The target is a DUF1579 domain-containing protein from Corallococcus.

Target sequence: MSQERLQQSLSAGPHHLLSRLVGTWEGVARTWFQPDKLEDESPISGTFRSVLDGRYVVHEYTSAMGGKPLSGIATLGYHLDGRQFTLSWVDTFHVGTDIMSLLGEPGVSDSISVTGSYYTGEQTPRWGWRVDIEVAGPDALVITHFNIEPGAEPQKAIEIQYKRRG

Starting minibinder sequence: SLEEELEKAYEEHKDDFKKLIKALKEIRKRARKEEDLFFKIAQRLFLKYPPYNPETLYFFLLDD

A model of the two together, with the target as the first chain:
């Protein structure tokens, strides 16, 4: 891995896209357990921080579900040789005590889409999970999570509409 | 039985998550001496009705 490839990515490639997430963000998180029924709408506050010389951004946030506080941490990167975004996610409600790992090839220049899976129980199949991050403007992010039953189409589970505050 | 009580709560409230959690909290209060069994049954039913990470129940049920 050459330093030139990393610098090119930081300047105009996938690591540059990650750098555009950096800042302080506040917004609303909407959650669906069933299609067409909004289960929760809660404020969310978070930061994206650049770490390790721009190799990763770390999203730390607090929100709520049903009036009870929750928090999470996601580390996002781009694997230069593997040519894919990476996301590692922990969250007191959505992930519990596990760590979710998600991967995805780059698409359009203002968005990130990564997919992984999660444990559902003893002797049950893992389900899929997708996270889409869209830079909707210089001060706007939309982060959408999808729950994916094996063999089924993704269904929207969480939508975060962030506005930059710093 | 605890299992019958939990199944009844799920069938009765499967379309209203807030009511489901409230009912589960009430059952848990009465089943404190069988807490491991309570969670084992509740987690199995949780997968049957809404497909969630099994630990989601701890988030809602361990407070209060």
């Amino acid at each position: 891995m050459s330093q030139e490839r990393l610098q090119q990515s930081l300047s105009a490639g996938p690591h540059h896209l990650l750098s555009r997430l950096v800042g302080t963000w506040e917004g609303v998180a909407r959650t669906w357990f069933q299609p067409d029924k909004l289960e929760d709408e809660s404020p969310i506050s978070g930061t994206f921080r650049s770490v390790l010389d721009g190799r990763y951004v770390v999203h730390e946030y607090t929100s709520a579900m049903g009036g009870k506080p929750l928090s999470g941490i996601a580390t996002l990167g781009y694997h230069l040789d593997g040519r894919q975004f990476t996301l590692s996610w922990v969250d007191t409600f959505h992930v519990g005590t596990d760590i979710m790992s998600l991967l995805g090839e780059p698409g359009v220049s203002d968005s990130i889409s990564v997919t992984g899976s999660y444990y559902t129980g003893e002797q049950t199949p893992r389900w899929g999970w997708r996270v889409d991050i869209e830079v909707a403007g210089p001060d706007a992010l939309v982060i959408t999570h999808f729950n994916i039953e094996p063999g089924a189409e993704p269904q929207k589970a969480i939508e975060i509409q962030y506005k930059r505050r710093g | 039985s605890l299992e019958e009580e939990l199944e009844k709560a799920y069938e009765e409230h499967k379309d209203d998550f807030k009511k489901l959690i409230k009912a589960l909290k009430e059952i848990r209060k009465r089943a404190r001496k069988e807490e491991d069994l309570f969670f084992k049954i509740a987690q199995r039913l949780f997968l049957k009705y809404p497909p969630y990470n099994p630990e989601t129940l701890y988030f809602f049920l361990l407070d209060d």

All structures and effects on binding described here are computed predictions, not measurements.

In the starting binder, which serves as the parent until a mutant improves on it, K29R+P51G leaves predicted binding about the same. Binder Lys29, in helix 2, has no steady contact with the target, and the loop residue Pro51 only grazes target Asn147. The mutant cannot be placed reliably on the target, but the result suggests that neither original side chain contributes much here.

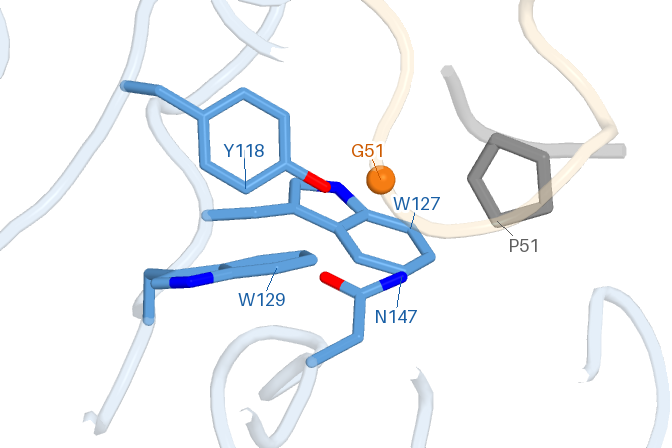
P51G overlaid on the parent's pose, with the old side chain in gray, the new residue in orange and target Tyr118, Trp127, Trp129 and Asn147 in blue. Each close-up shows one of several predicted models, with close polar atoms joined by dashes; the text goes by what most predictions agree on, which may be fewer bonds.

The binder with F59L+F60K is a weaker predicted hit than the parent. In the parent's helix 4, Phe59 lies against target Met65, Lys68, Pro69, Leu70 and Phe93, while Phe60 also meets target Met65 and Phe93. The mutant's pose is uncertain, but a smaller leucine and a charged lysine plausibly cover this largely nonpolar patch less well.

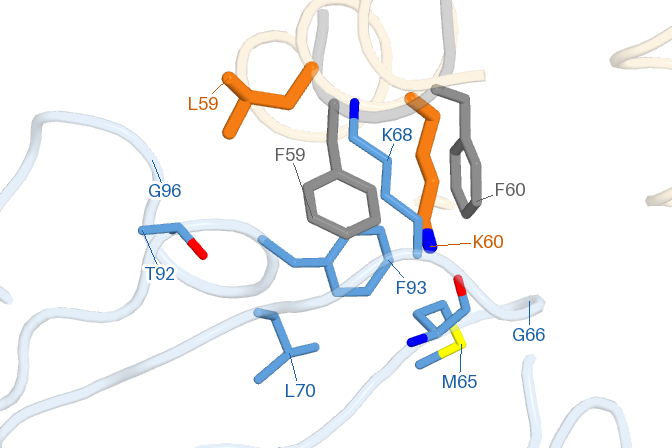
F59L+F60K overlaid on the parent's pose, near target Met65, Lys68, Leu70 and Phe93.

Against the target, the L47Y+E55T mutant is predicted to perform worse than the parent. Binder Leu47, in helix 3, rests on target Thr120, and Glu55, in helix 4, hydrogen-bonds to the backbone and side chain of target Thr97. Threonine may be too short to keep these bonds, although no dependable pose emerges and either edit could be responsible.

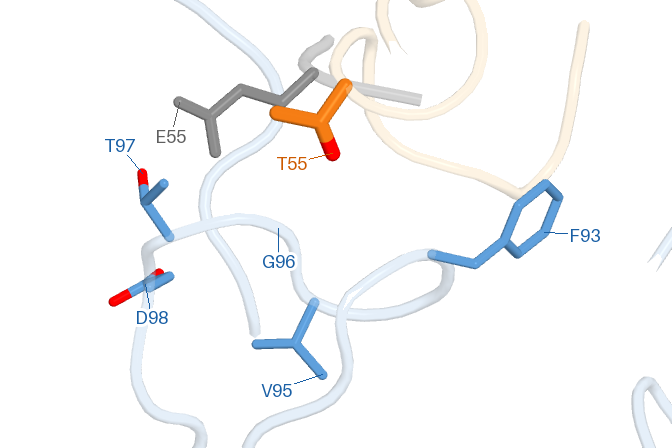
E55T beside target Val95, Gly96, Thr97 and Asp98.

If E55T+F59V is made, the parent is expected to remain the better binder. The edits remove both the carboxylate that engages target Thr97 and the ring that spans target Leu70 and Phe93. The new contacts are unresolved, but short, beta-branched residues would reach less far and generally favor a helix less.

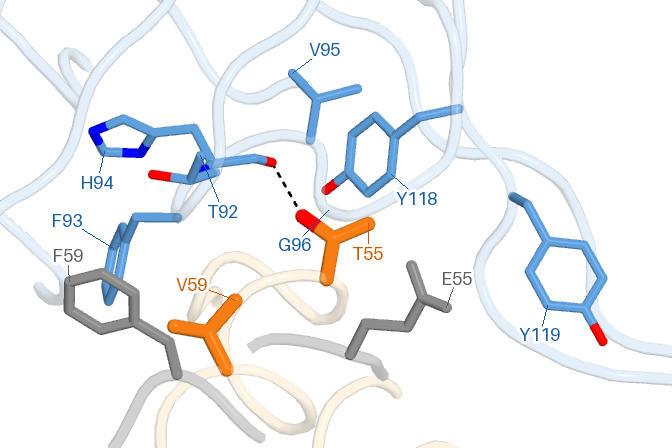
E55T+F59V with target Thr92, Phe93, His94, Val95 and Gly96.

In this binder, F17M+Y58A does not appreciably alter predicted binding. Binder Phe17, in helix 2, contacts target Phe33 and Glu39, whereas Tyr58, in helix 4, has no stable target partner. Methionine may be an adequate nonpolar substitute and the tyrosine ring dispensable, though there is no trustworthy pose to confirm this.

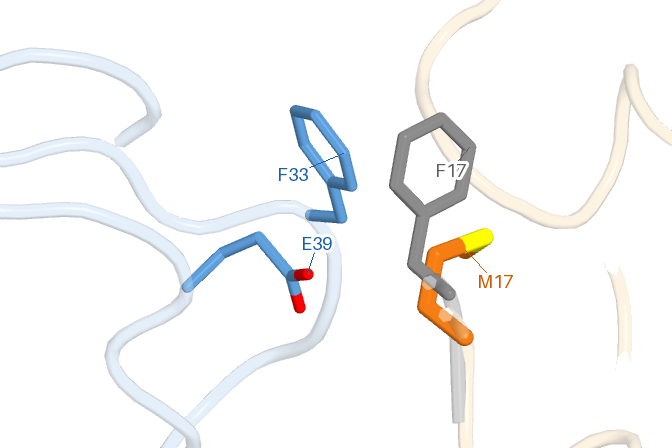
F17M next to target Phe33 and Glu39.

The binder carrying P54E+F59Y is modelled as a hit comparable to the parent. Binder Pro54, early in helix 4, sits against target Tyr119 and Thr120. The mutant's placement is unclear, but tyrosine retains the aromatic ring at binder position 59 that leucine and valine lack, which may explain the tolerance.

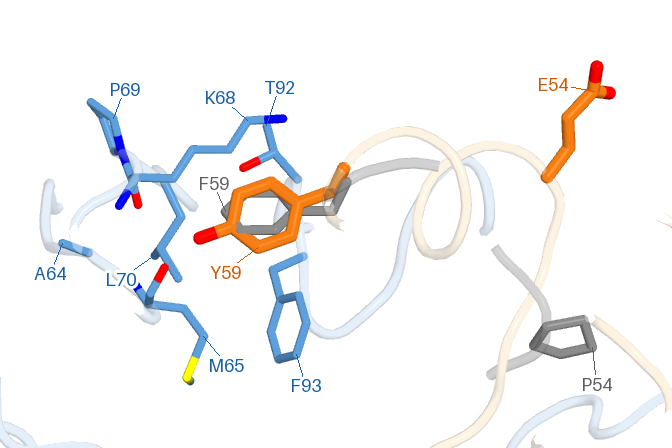
P54E+F59Y superposed on the parent's pose, with target Met65, Lys68, Pro69, Leu70 and Phe93.

The P51G+Y52D mutant performs worse than the parent in the prediction. Both edits fall in the binder loop before helix 4, where Tyr52 leans on target Phe33. Since P51G is tolerated alongside K29R, exchanging this ring for a small, charged aspartate is the likelier cause, although the new geometry is undetermined.

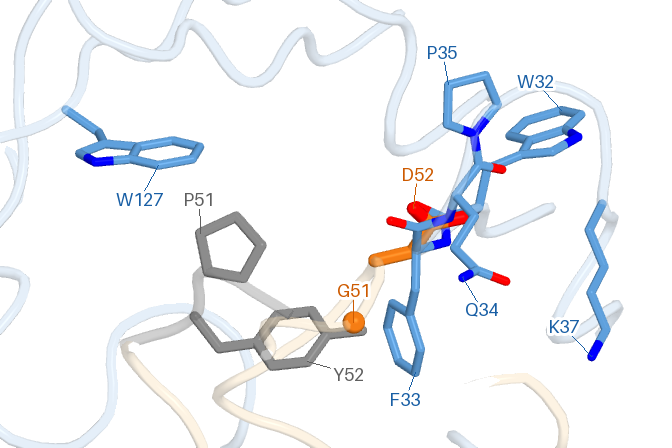
P51G+Y52D superposed on the parent's pose, near target Trp32, Phe33, Gln34 and Trp127.

With P51A+T56V in place, the parent is expected to be roughly matched. Binder Ala51 brushes target Asn147 as proline does, and Val56, in helix 4, keeps the contact of the similarly shaped threonine with target Phe93. Elsewhere, binder Tyr49 gains contact with target Phe33 while binder Phe59 loses target Met65, with no evident net benefit.

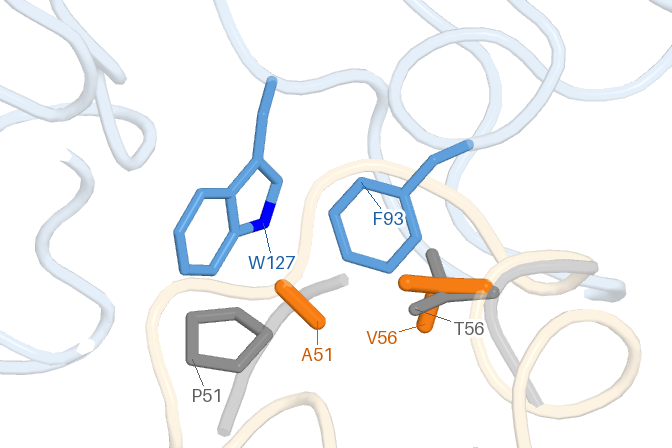
P51A+T56V with target Phe93 and Trp127.

Introducing T56V+F60W makes little difference to computed binding. In the parent, both positions touch target Phe93, and binder Phe60 also reaches target Met65. The mutant has no well-defined pose, but tryptophan presumably preserves the broad nonpolar surface that lysine could not supply at position 60.

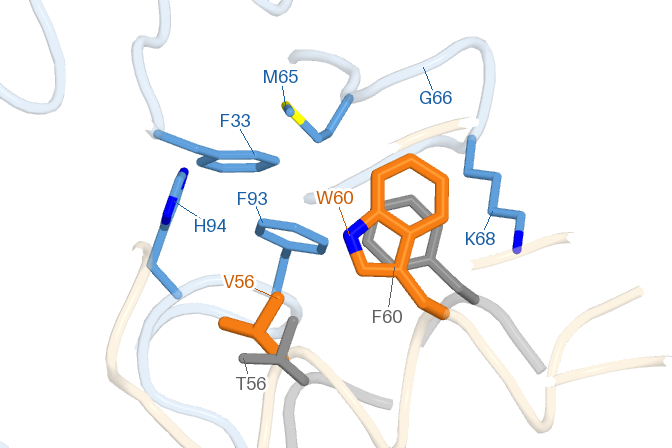
T56V+F60W near target Phe33, Met65, Lys68 and Phe93.

The D16M+P54E mutant is a weaker predicted hit than the parent, which is still the starting design. Binder Asp16, in a loop, lies just within reach of target Lys37, so methionine may forfeit a mild electrostatic attraction. Glutamate may also fit target Tyr119 and Thr120 less well than proline, yet P54E shows no net cost alongside F59Y. Without a reliable pose, the cause remains open.

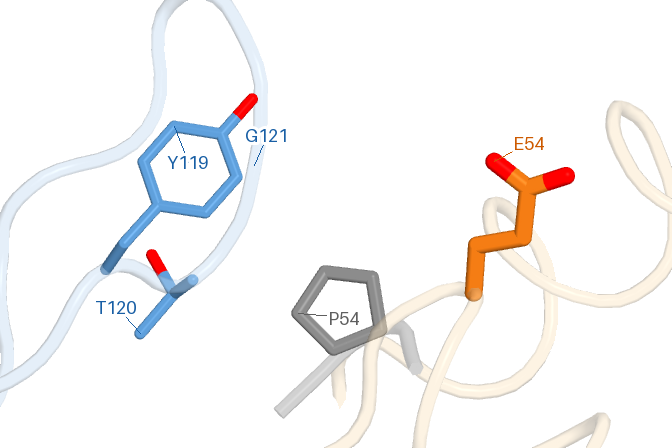
P54E placed on the parent's pose, beside target Tyr119, Thr120 and Gly121.

Against the target, P50I+T56S is predicted to perform far better than the parent, and this mutant becomes the new parent. Binder Pro50, at the end of helix 3, makes no lasting target contact, whereas Ile50 packs against target Phe33. Binder Ser56 stays against target Phe93 and adds a hydrogen bond to its backbone. Binder Pro51, Asn53 and Phe59 also gain contacts with target Gln34, Tyr118 and Thr92, respectively. Added nonpolar packing and a compact hydrogen-bonding residue seem to seat the whole segment more closely, but neither edit is tested alone.

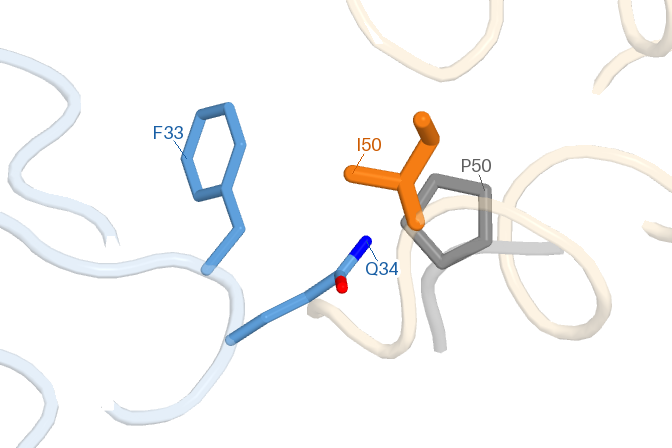
P50I beside target Phe33 and Gln34.

If Y52F+P54N is made, the parent is expected to be the better binder by far. Binder Tyr52 now contacts target Phe33 and Trp129 and hydrogen-bonds to target His94. Phenylalanine remains well packed among these rings but loses the hydrogen bond. Binder Asn54 trades proline's packing on target Thr120 for a bond to its backbone. The missing hydroxyl, the loss of proline's rigidity, or both could account for the drop.

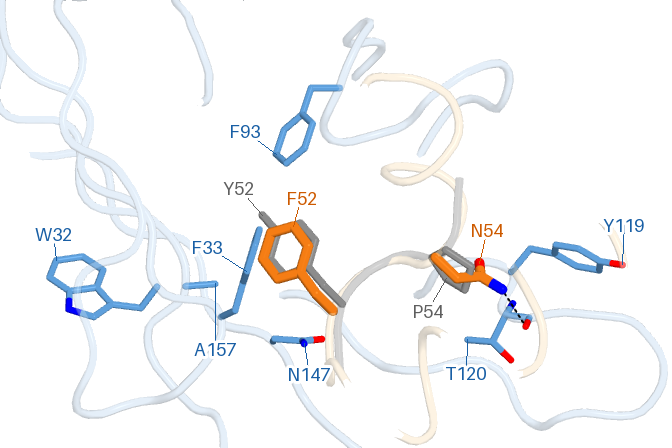
Y52F+P54N with target Phe33, Phe93, Tyr119 and Thr120.

In this binder, E55L+F60L sharply reduces predicted binding. Binder Leu55 cannot reproduce glutamate's hydrogen bonds to target Thr97 and only skims target Gly96 and Tyr119, while Leu60 keeps target Phe93 but loses Met65. Target Lys68 also loses its salt bridge to binder Asp63, exchanges a backbone bond with binder Phe59 for one with Leu62, and lies near the like-charged binder Lys25. The damage thus appears to spread beyond the edited sites.

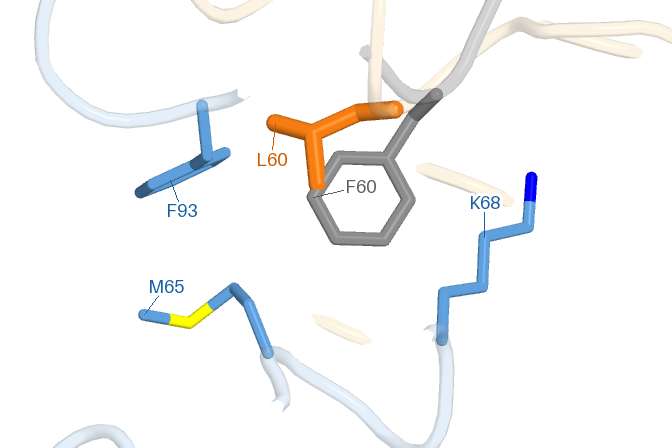
F60L near target Met65, Lys68 and Phe93.

The binder with S56F+D63Y is modelled as a much weaker hit than the parent. Binder Phe56 touches target Phe33 and Phe93 but gives up serine's bond to the Phe93 backbone. Near the binder's C-terminus, Tyr63 replaces the salt bridge to target Lys68 with a backbone hydrogen bond. Binder Glu55 also loses its bond to the side chain of target Thr97 while gaining contact with Val95 and Gly96. Extra packing apparently does not repay these polar losses.

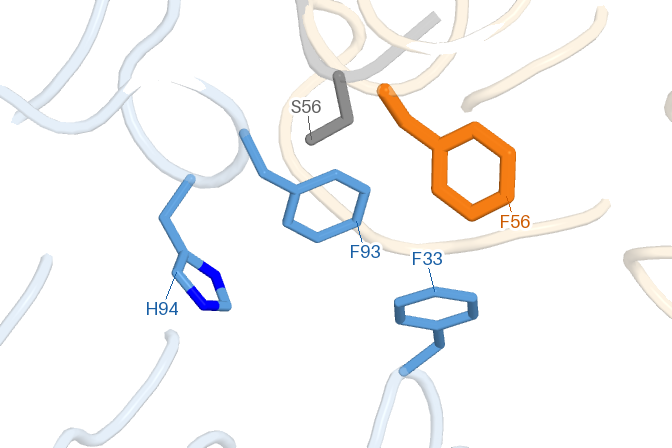
S56F among target Phe33, Phe93 and His94.

The D15P+L47M mutant is predicted to perform on par with the parent and is not carried forward. Binder position 15, in a loop, bonds to target Lys37 through its backbone, and proline preserves that bond. Binder Met47, nonpolar like leucine, still lies against target Thr120 and Trp127. The lost contact between binder Pro51 and target Gln34 seems to matter little.

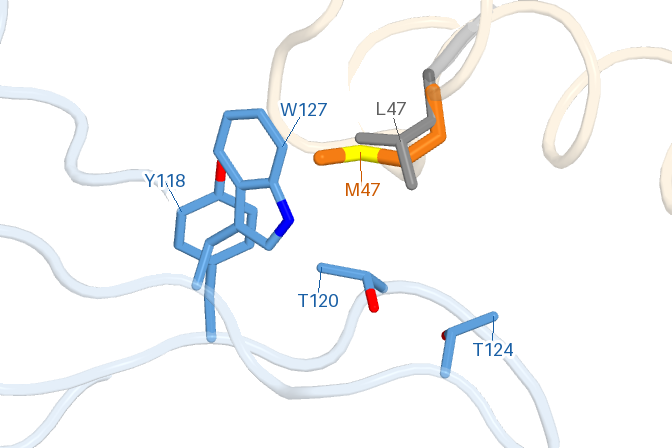
L47M with target Tyr118, Thr120, Thr124 and Trp127.

Should L47Y+I50K be introduced, the parent is expected to remain much the better binder. Binder Tyr47 keeps leucine's partners and adds a hydrogen bond to target Trp127, and Lys50 still touches target Phe33. Binder Tyr52 gains packing against target His94, while Pro51 and Phe59 lose target Gln34 and Thr92, respectively. These contacts hardly explain so large a loss. A charge against target Phe33 may be costly, as may the bulk of Tyr47, given that both mutants containing it fare worse.

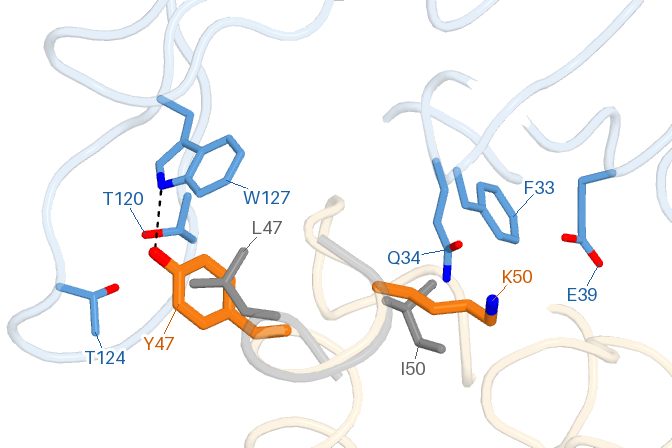
L47Y+I50K near target Phe33, Gln34, Thr120 and Trp127.

In this binder, E12K+P51G boosts predicted binding, and the mutant becomes the parent. Binder position 12, in helix 1, has no steady target contact before or after. Gly51 keeps the backbone hydrogen bond to target Asn147 but sheds proline's packing against target Gln34 and Trp127, so the contacts do not explain the gain. Glycine may let the loop relax beside binder Ile50, which the earlier P51G mutants lack, but a longer-range effect of the charge reversal cannot be excluded.

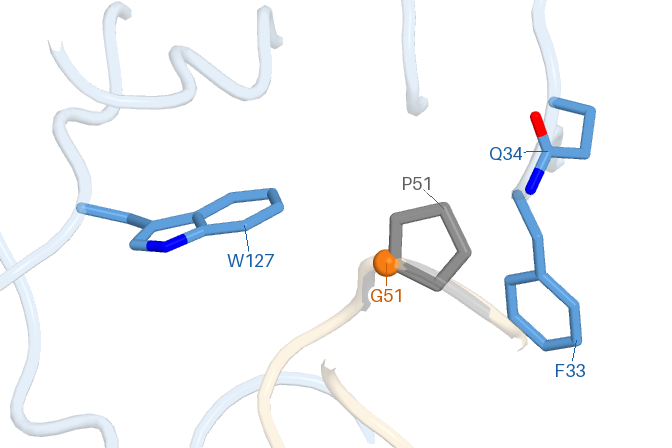
P51G beside target Phe33, Gln34 and Trp127.

The N53M+E55Y mutant is a far weaker predicted hit than the parent. In the binder loop, Met53 contacts target His94, Tyr118 and Trp129 but lacks asparagine's bond to the His94 backbone. Binder Tyr55 rests on target Gly96 without bonding to Thr97. Binder Tyr49 takes over from Ile50 in bonding to target Gln34, and target Phe93 loses both its bond to binder Ser56 and its contact with binder Tyr52. This target loop probably needs its exposed polar groups paired rather than merely covered.

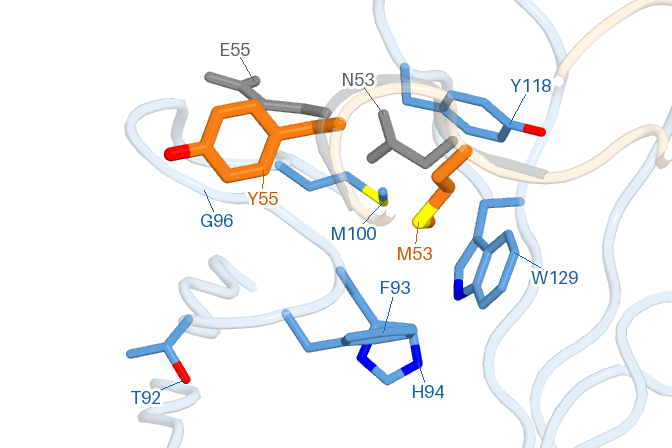
N53M+E55Y with target Phe93, His94, Gly96, Tyr118 and Trp129.

Against the target, I50W+G51L is computed to perform far worse than the parent. Binder Trp50 only grazes target Phe33 and Asn147, losing isoleucine's packing and its backbone bond to target Gln34. Binder Leu51 scarcely reaches target Phe33 and no longer bonds to Asn147, and binder Tyr52 loses target Phe93. The larger side chains likely displace this turn from the surface.

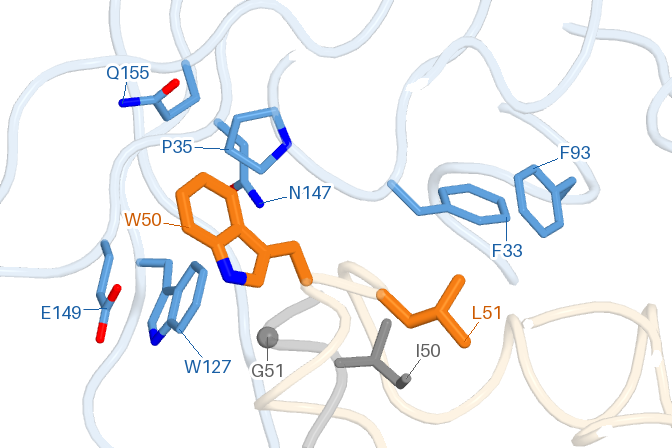
I50W+G51L with the parent overlaid on the mutant's pose, near target Phe33, Phe93, Trp127 and Asn147.

The best design overall carries E12K+P50I+P51G+T56S. It has a confidently modelled interface and is predicted to bind far better than the starting design.

Final sequence: SLEEELEKAYEKHKDDFKKLIKALKEIRKRARKEEDLFFKIAQRLFLKYIGYNPESLYFFLLDD

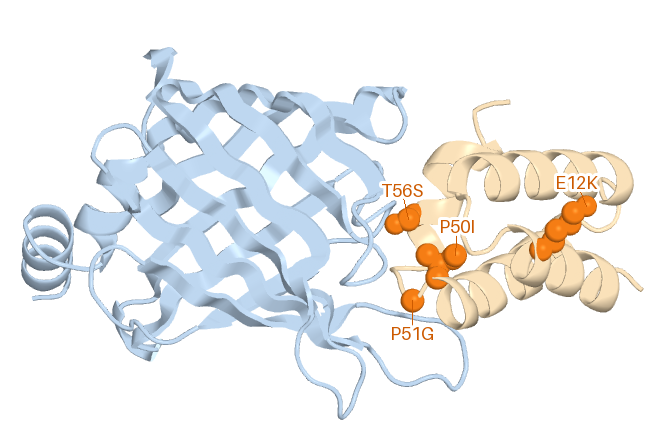
The final complex, with the target in pale blue, the binder in pale orange and the side chains that differ from the start as orange spheres.

The predictions favor a binder that pairs with the polar groups of the target loop from Phe93 to Thr97 and covers the nonpolar surfaces around it. The polar center comprises binder Tyr52 and Asn53 at target His94, Glu55 at target Thr97, and a small Ser56 at the backbone of target Phe93. Around it, aromatic residues are favored at binder positions 59 and 60, over target Met65, Leu70 and Phe93. Medium-sized nonpolar residues suit binder position 47, against target Thr120 and Trp127, and position 50, against target Phe33, with glycine following at 51. At the edges, binder Asp63 supplies a countercharge for target Lys68, while binder positions 15 and 17 appear more tolerant.

Because the edits come in pairs, these individual preferences remain inferences. The predictions disfavor shrinking the binder's aromatic residues, placing charge at its positions 50, 52 or 60, and crowding the turn at 50 and 51. Above all, they disfavor trading the central hydrogen-bonding side chains for hydrophobic bulk, even where that adds packing.